# Substitutions in a minibinder against a minor tail protein

The starting design is a 68-residue, three-helix minibinder that lies over a helix and a neighbouring strand of its target, a minor tail protein or possibly one domain of it.

Target: MAATNADKIEIAEFIASRGDKITAHEGDPGTNGANQIGSSSGNTTWGAGVIVGNDAVVTGSPIPFSIPAGKTVSHFGVWNGATFRRGYALDASITVGSTGPAPVDITPKIKYTG

Starting design: VTDAERALLNAAMSILENAGKGLSGGDVIEFSPEEQRIVLRAMREAREDPEMKAEWERLKREWRARPA

Co-folded model of the target and the binder:
């Protein structure tokens, strides 16, 4: 049974709705938010799901972070308050050079493929 | 809503909740074929039956709020 575009969007939007707190990570957050860079977070506002290729994509508003020198932001975490929901890989990792810290905006995206 | 209909909706909701658990930080969420079949059946039956739709929307609200 193949998912329609409407099915994919409903799934992605529901998963996004389960948390809006975003954290920056230098590795896979695992099951409990591992590899967080620092302790800062921001609350995103999730937009409506759209189809990109075979995926439904829900994009949140960008969240600013101050990332220390030499760190690579590879993932973001999604939380509901203190409860970890899931980690996601960024479309492209962001590396801060040796003269940081530097501002990095994370634009969280949740993608579901049917 | 019959017991069987409620069981279908609850199974689908459990699959959606588990999409947020314990997986590596991969780029894209994907279900197994069986998981997708269950979720899609629940969603499509809810679109066709107002009682199931009301229950589905109630479950979505409940699970959004649920702590881990």
């Amino acid at each position: 049974m193949a998912a329609t575009n409407a099915d994919k969007i409903e799934i992605a939007e529901f998963i996004a709705s389960r948390g809006d707190k975003i954290t920056a990570h230098e590795g896979d957050p695992g099951t409990n938010g591992a590899n967080q860079i620092g302790s800062s977070s921001g609350n995103t506002t999730w937009g409506a799901g759209v189809i990109v290729g075979n995926d439904a994509v829900v994009t949140g508003s960008p969240i600013p972070f101050s990332i220390p020198a030499g760190k690579t932001v590879s993932h973001f975490g999604v939380w509901n308050g203190a409860t970890f929901r899931r980690g996601y890989a960024l479309d492209a990792s962001i590396t801060v050079g040796s003269t940081g810290p530097a501002p990095v905006d994370i634009t969280p995206k949740i993608k579901y493929t049917g | 809503v019959t017991d069987a209909e409620r069981a279908l909706l609850n199974a689908a909701m459990s699959i959606l909740e588990n999409a947020g658990k314990g997986l590596s930080g991969g780029d894209v969420i994907e279900f197994s074929p069986e998981e997708q079949r269950i979720v899609l059946r629940a969603m499509r039956e809810a679109r066709e039956d107002p009682e199931m739709k009301a229950e589905w929307e109630r479950l979505k609200r409940e699970w959004r709020a649920r702590p881990a």

Binder M13, L16, V39 and M43 cover the target helix around I11 and F14, while binder R44, R47 and K60 form salt bridges with its acidic D7 and E10. In a loop, binder I29 pairs its backbone with the target strand at K111 and T113.

Every structure and outcome here comes from computer prediction, with no laboratory measurement. Each design is compared with the reference, the best design so far. Substitutions always refer to the binder.

## R47K+P67K

What happens with lysines in helix 2 and the tail?

Result: Predicted binding is essentially unchanged. Binder R47 bridges target D7 and E10, whereas K47 reaches only E10. Position 67 merely grazes the target either way. The starting design remains the reference.

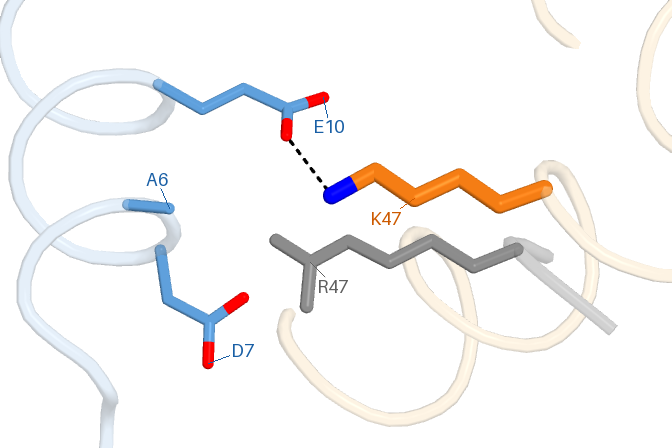
R47K beside target A6, D7 and E10, with the old side chain gray, the new one orange and target residues blue. Each close-up shows one of several predicted models, with close polar atoms joined by dashes; the discussion ignores those that don't recur across predictions.

## R47K+W56K

How does R47K fare alongside W56K in helix 3?

Result: The design ranks worse. Binder K47 bridges only target D7. K56 replaces tryptophan's hydrogen bond to target E10 with a salt bridge, but binder K60 loses its own, so the added charge may simply displace an existing partner.

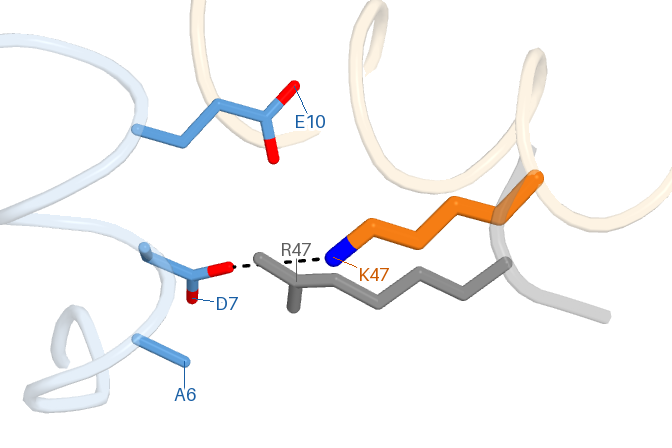
R47K with target A6, D7 and E10.

## I29L+R44Y

What follows from leucine in the loop and tyrosine in helix 2?

Result: This pair is inferior by the score. Binder L29 retains the strand pairing and the packing against target I15, Y88 and Y112. Y44 hydrogen-bonds to target D7 but gives up arginine's salt bridge and its bond to the target A2 backbone, the likelier cost.

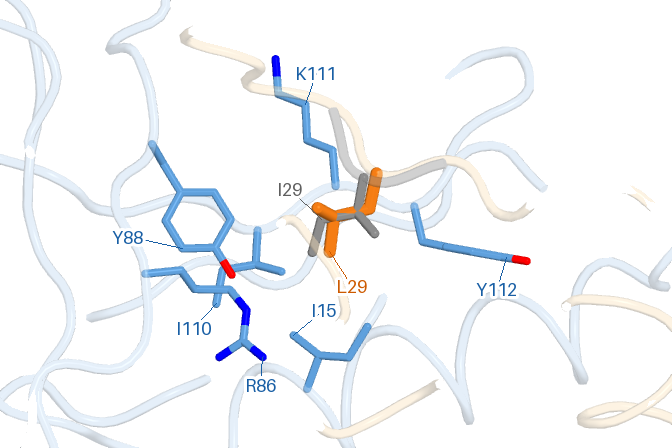
I29L among target I15, Y88, K111 and Y112.

## L23P+F31L

What do these loop substitutions do together?

Result: They are predicted to boost binding, and this design becomes the reference. Binder L23 only brushes target R86, and P23 has no stable contact. L31 keeps phenylalanine's contact with target Y112 but leaves I11. Proline may stiffen the loop, though the contacts do not explain the gain.

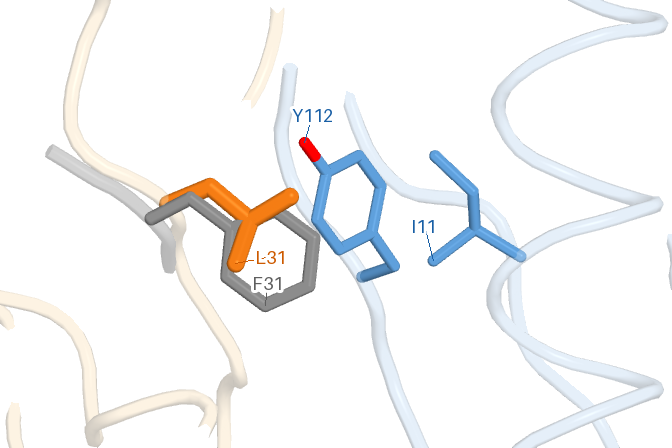
F31L with target I11 and Y112.

## E17K+A19L

How does helix 1 take a charge reversal and a larger side chain?

Result: Predicted binding is reduced. Binder E17 forms a salt bridge with target R18 in the reference, and K17, now of like charge, hardly touches it. L19 keeps alanine's backbone bond to target R86 and adds packing on I15, which apparently does not compensate.

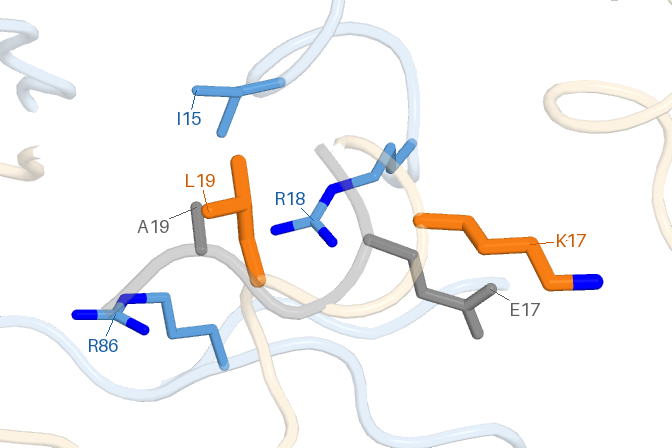
A19L and E17K near target I15, R18 and R86.

## M13F+R47I

What comes of hydrophobic replacements in helices 1 and 2?

Result: The design ranks far worse. Binder F13 rests on target F14, as methionine does. I47, however, loses the salt bridges to target D7 and E10 and has no lasting contact. Leaving those acids without this cation is the probable cause.

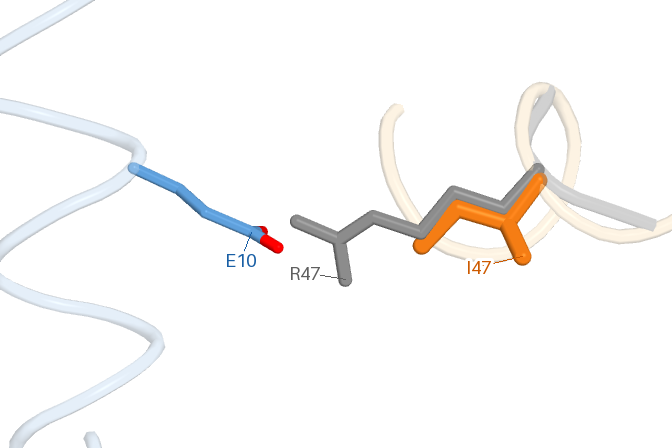
R47I near target E10, with the old binder laid onto the new pose.

## A19W+M43N

What if position 19 grows and position 43 turns polar?

Result: The pair is far inferior by the score. The binder cannot be placed reliably, so its new contacts are unknown. Tryptophan may crowd the spot where binder A19 bonds to target R86, and asparagine may poorly replace M43's long nonpolar chain across target D7, E10 and I11.

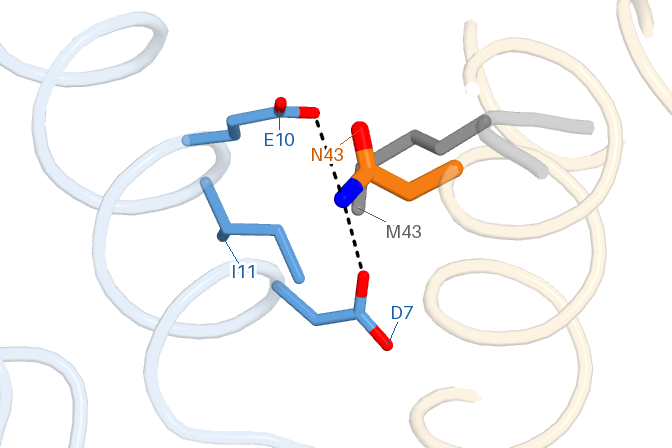
M43N with target D7, E10 and I11.

## R47K+K60Y

How does R47K do with tyrosine in helix 3?

Result: This combination is predicted to diminish binding. Binder K47 keeps both salt bridges here, and Y60 stays on target F14 while adding a hydrogen bond to S17. Binder R44, however, lets go of target D7 and A2, which may outweigh the new bond.

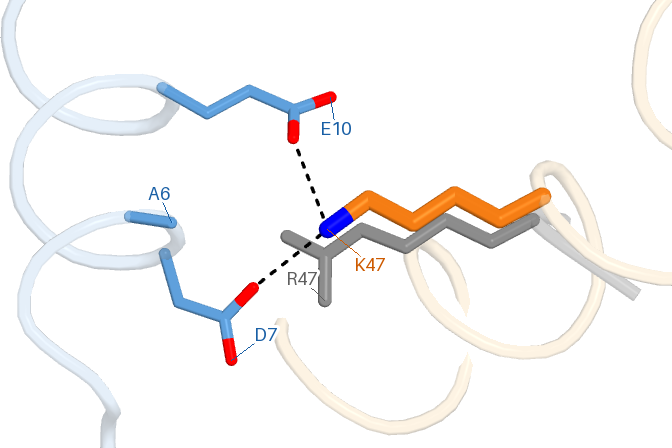
R47K alongside target A6, D7 and E10.

## L40F+R44F

What is the effect of phenylalanines in helix 2?

Result: The design ranks worse. Binder F40 trades leucine's contact with target M1 for I11 and Y112. F44 loses arginine's bonds to target D7 and A2 and just skims M1. As with R44Y, an uncharged ring seems a poor partner for this acidic patch.

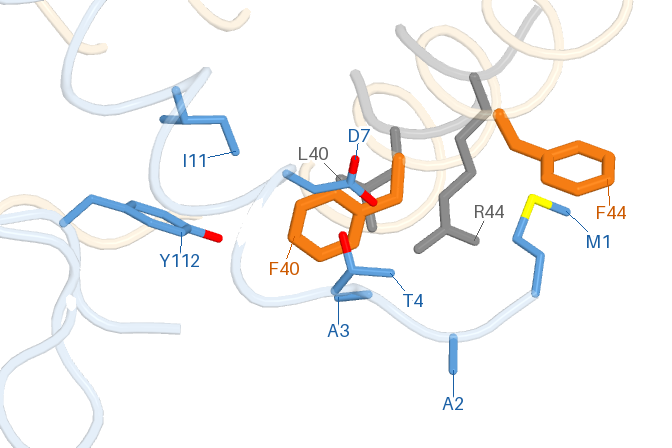
L40F and R44F with target M1, A2, A3, D7, I11 and Y112.

## A19L+L31M

What happens with longer nonpolar side chains at 19 and 31?

Result: Predicted binding is reduced. Binder L19 adds packing on target I15, and M31 reaches target I11 as well as Y112. The contacts offer no clear reason, but more packing evidently need not mean a better fit.

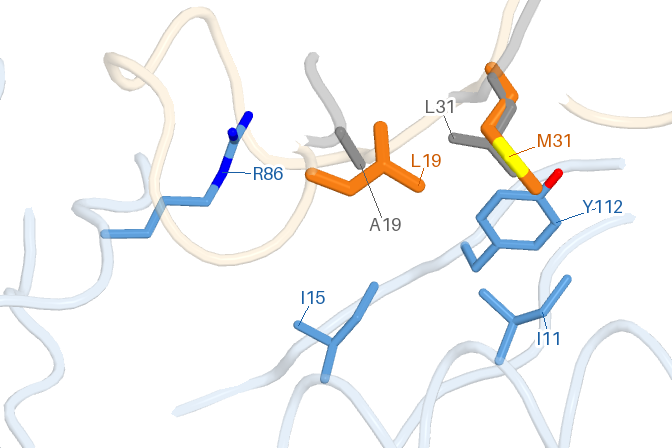
A19L and L31M with target I11, I15, R86 and Y112.

## A19V+P67L

How do valine in helix 1 and leucine in the tail fare?

Result: They are inferior by the score. Binder V19 touches target I15 but loses the backbone bond to R86, and binder E17's salt bridge to target R18 disappears. L67 gains a backbone bond to target N80 and packing on R85. Branched valine may sit awkwardly in the helix.

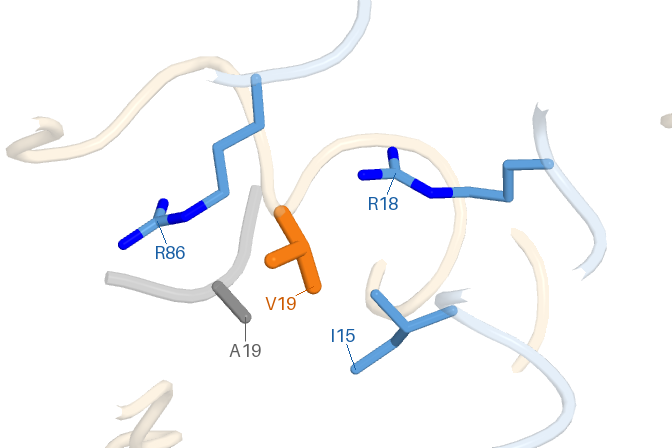
A19V near target I15, R18 and R86.

## Q36E+W63Y

What do an acid in helix 2 and a smaller ring in helix 3 bring?

Result: Predicted binding is improved, and both substitutions join the reference. Binder E36 keeps glutamine's hydrogen bond to target Y112 but drops the one to the M1 backbone. Y63, like tryptophan, lies on target F14 and bonds to R18 through the backbone. A carboxylate may accept the Y112 hydroxyl's bond better, though neither substitution can be credited alone.

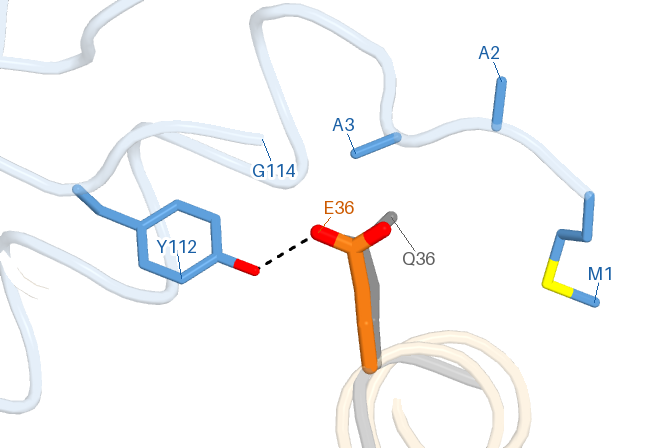
Q36E with target M1, A2, A3, Y112 and G114.

## E17D+S24E

What follows from a shorter acid at 17 and a new one at 24?

Result: The design ranks worse. Binder D17 preserves the salt bridge to target R18. E24 exchanges serine's contacts with target D28, G30 and G87 for a backbone bond to R86. A larger, negative side chain plausibly fits badly near target D28.

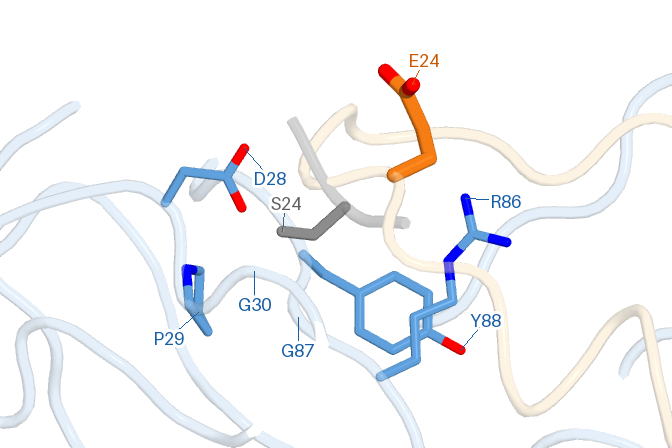
S24E with target D28, G30, R86 and G87.

## G22N+E30R

How does the loop respond to asparagine and arginine?

Result: This design is superior by the score and becomes the reference. Binder position 22 remains at the fringe of target R86, and R30 lies against target T113 as glutamate does. Binder V28 gains a backbone bond to target R86, so the benefit may come indirectly from the loop's shape.

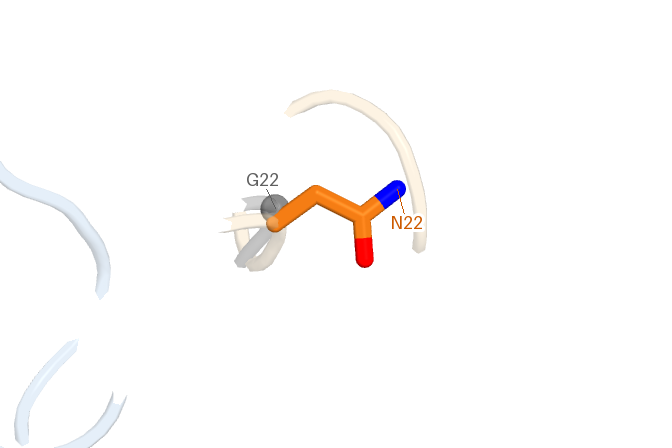
G22N, with no target residue close enough to be drawn.

## R30L+M43I

What happens with branched nonpolar residues at 30 and 43?

Result: Predicted binding is greatly reduced. Binder L30 leaves target T113, and neighbouring I29 loses its backbone bond there and its packing on target Y88. I43 touches only target E10, giving up methionine's contacts with D7 and I11. Both the strand pairing and the helix packing erode, and either could be responsible.

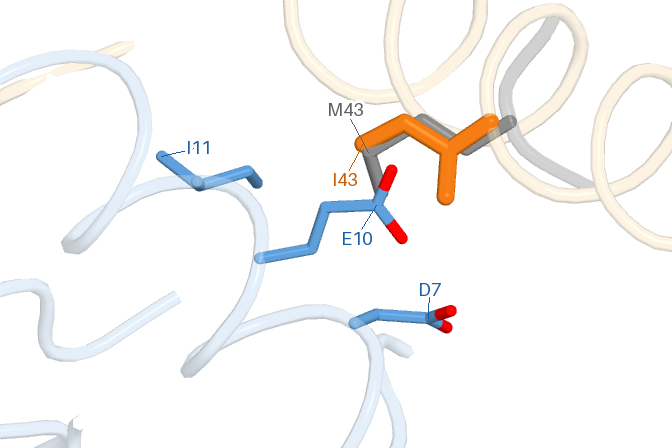
M43I beside target D7, E10 and I11.

## R47E+Y63W

What if position 47 turns acidic while tryptophan returns at 63?

Result: The design ranks far worse. Binder E47 replaces the salt bridges to target D7 and E10 with a like charge close to D7. W63 makes the same contacts as tyrosine with target F14 and R18, so repulsion at 47 is the stronger suspect.

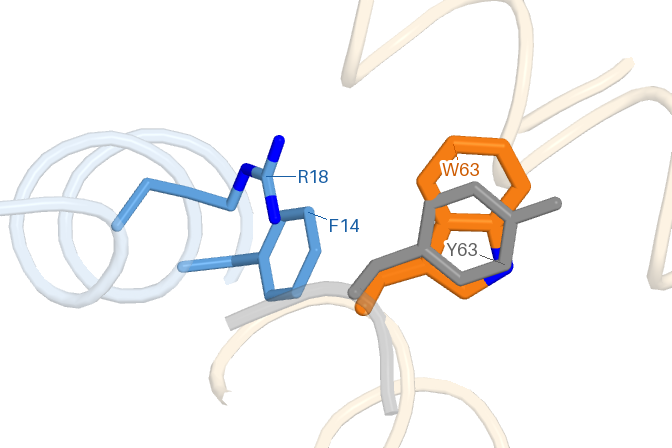
Y63W with target F14 and R18.

## E17W+K60L

How do hydrophobic residues fare in place of charges in helices 1 and 3?

Result: They are predicted to diminish binding sharply. Binder W17 spreads over target F14, R18 and R85 but forfeits the salt bridge to R18. L60 stays on target F14 without lysine's bridge to E10. The added packing appears unable to replace these charge pairs.

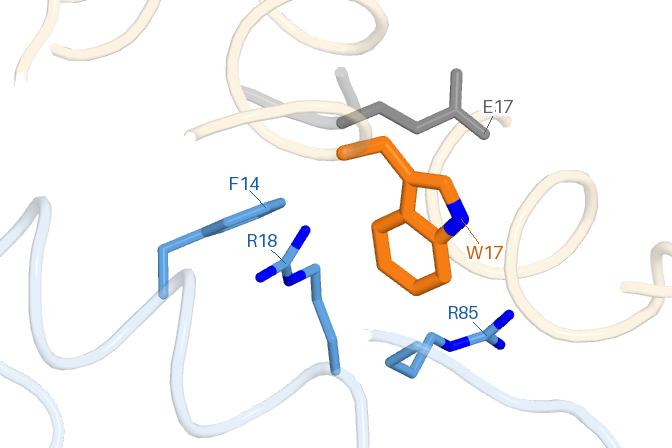
E17W among target F14, R18 and R85.

## What this target wants from a binder

The best design carries G22N+L23P+E30R+F31L+Q36E+W63Y. It ranks far better than the start, and its interface is predicted with confidence.

Final design: VTDAERALLNAAMSILENAGKNPSGGDVIRLSPEEERIVLRAMREAREDPEMKAEWERLKREYRARPA

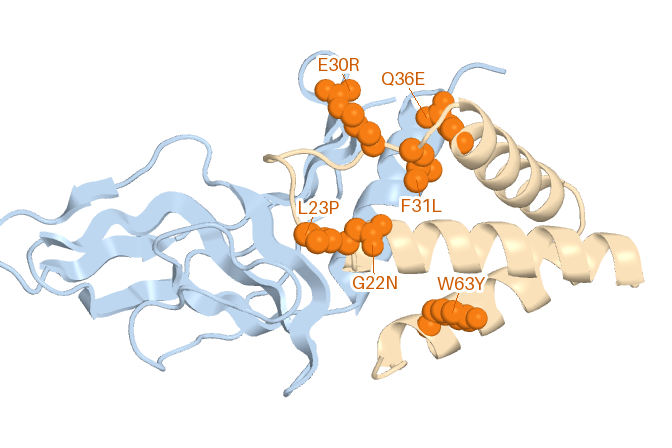
The whole final complex, with the target pale blue, the binder pale orange and side chains that differ from the start as orange spheres.

Since substitutions come in pairs, preferences at single positions are inferences. The predictions favor positive binder residues facing target D7 and E10: arginine at 44, arginine or sometimes lysine at 47, and lysine at 60. Binder E17 supplies the opposite charge for target R18.

Around target I11 and F14, they favor nonpolar binder M13, L16, V39, L40 and the long, unbranched M43, with Y63 also covering F14. Binder I29 anchors the loop to the target strand, while L31 and E36 meet target Y112. Small residues suit binder positions 19 and 24.

The predictions argue against enlarging binder A19, replacing M43 with shorter side chains, putting an acid at 47, or trading salt bridges for hydrophobic bulk.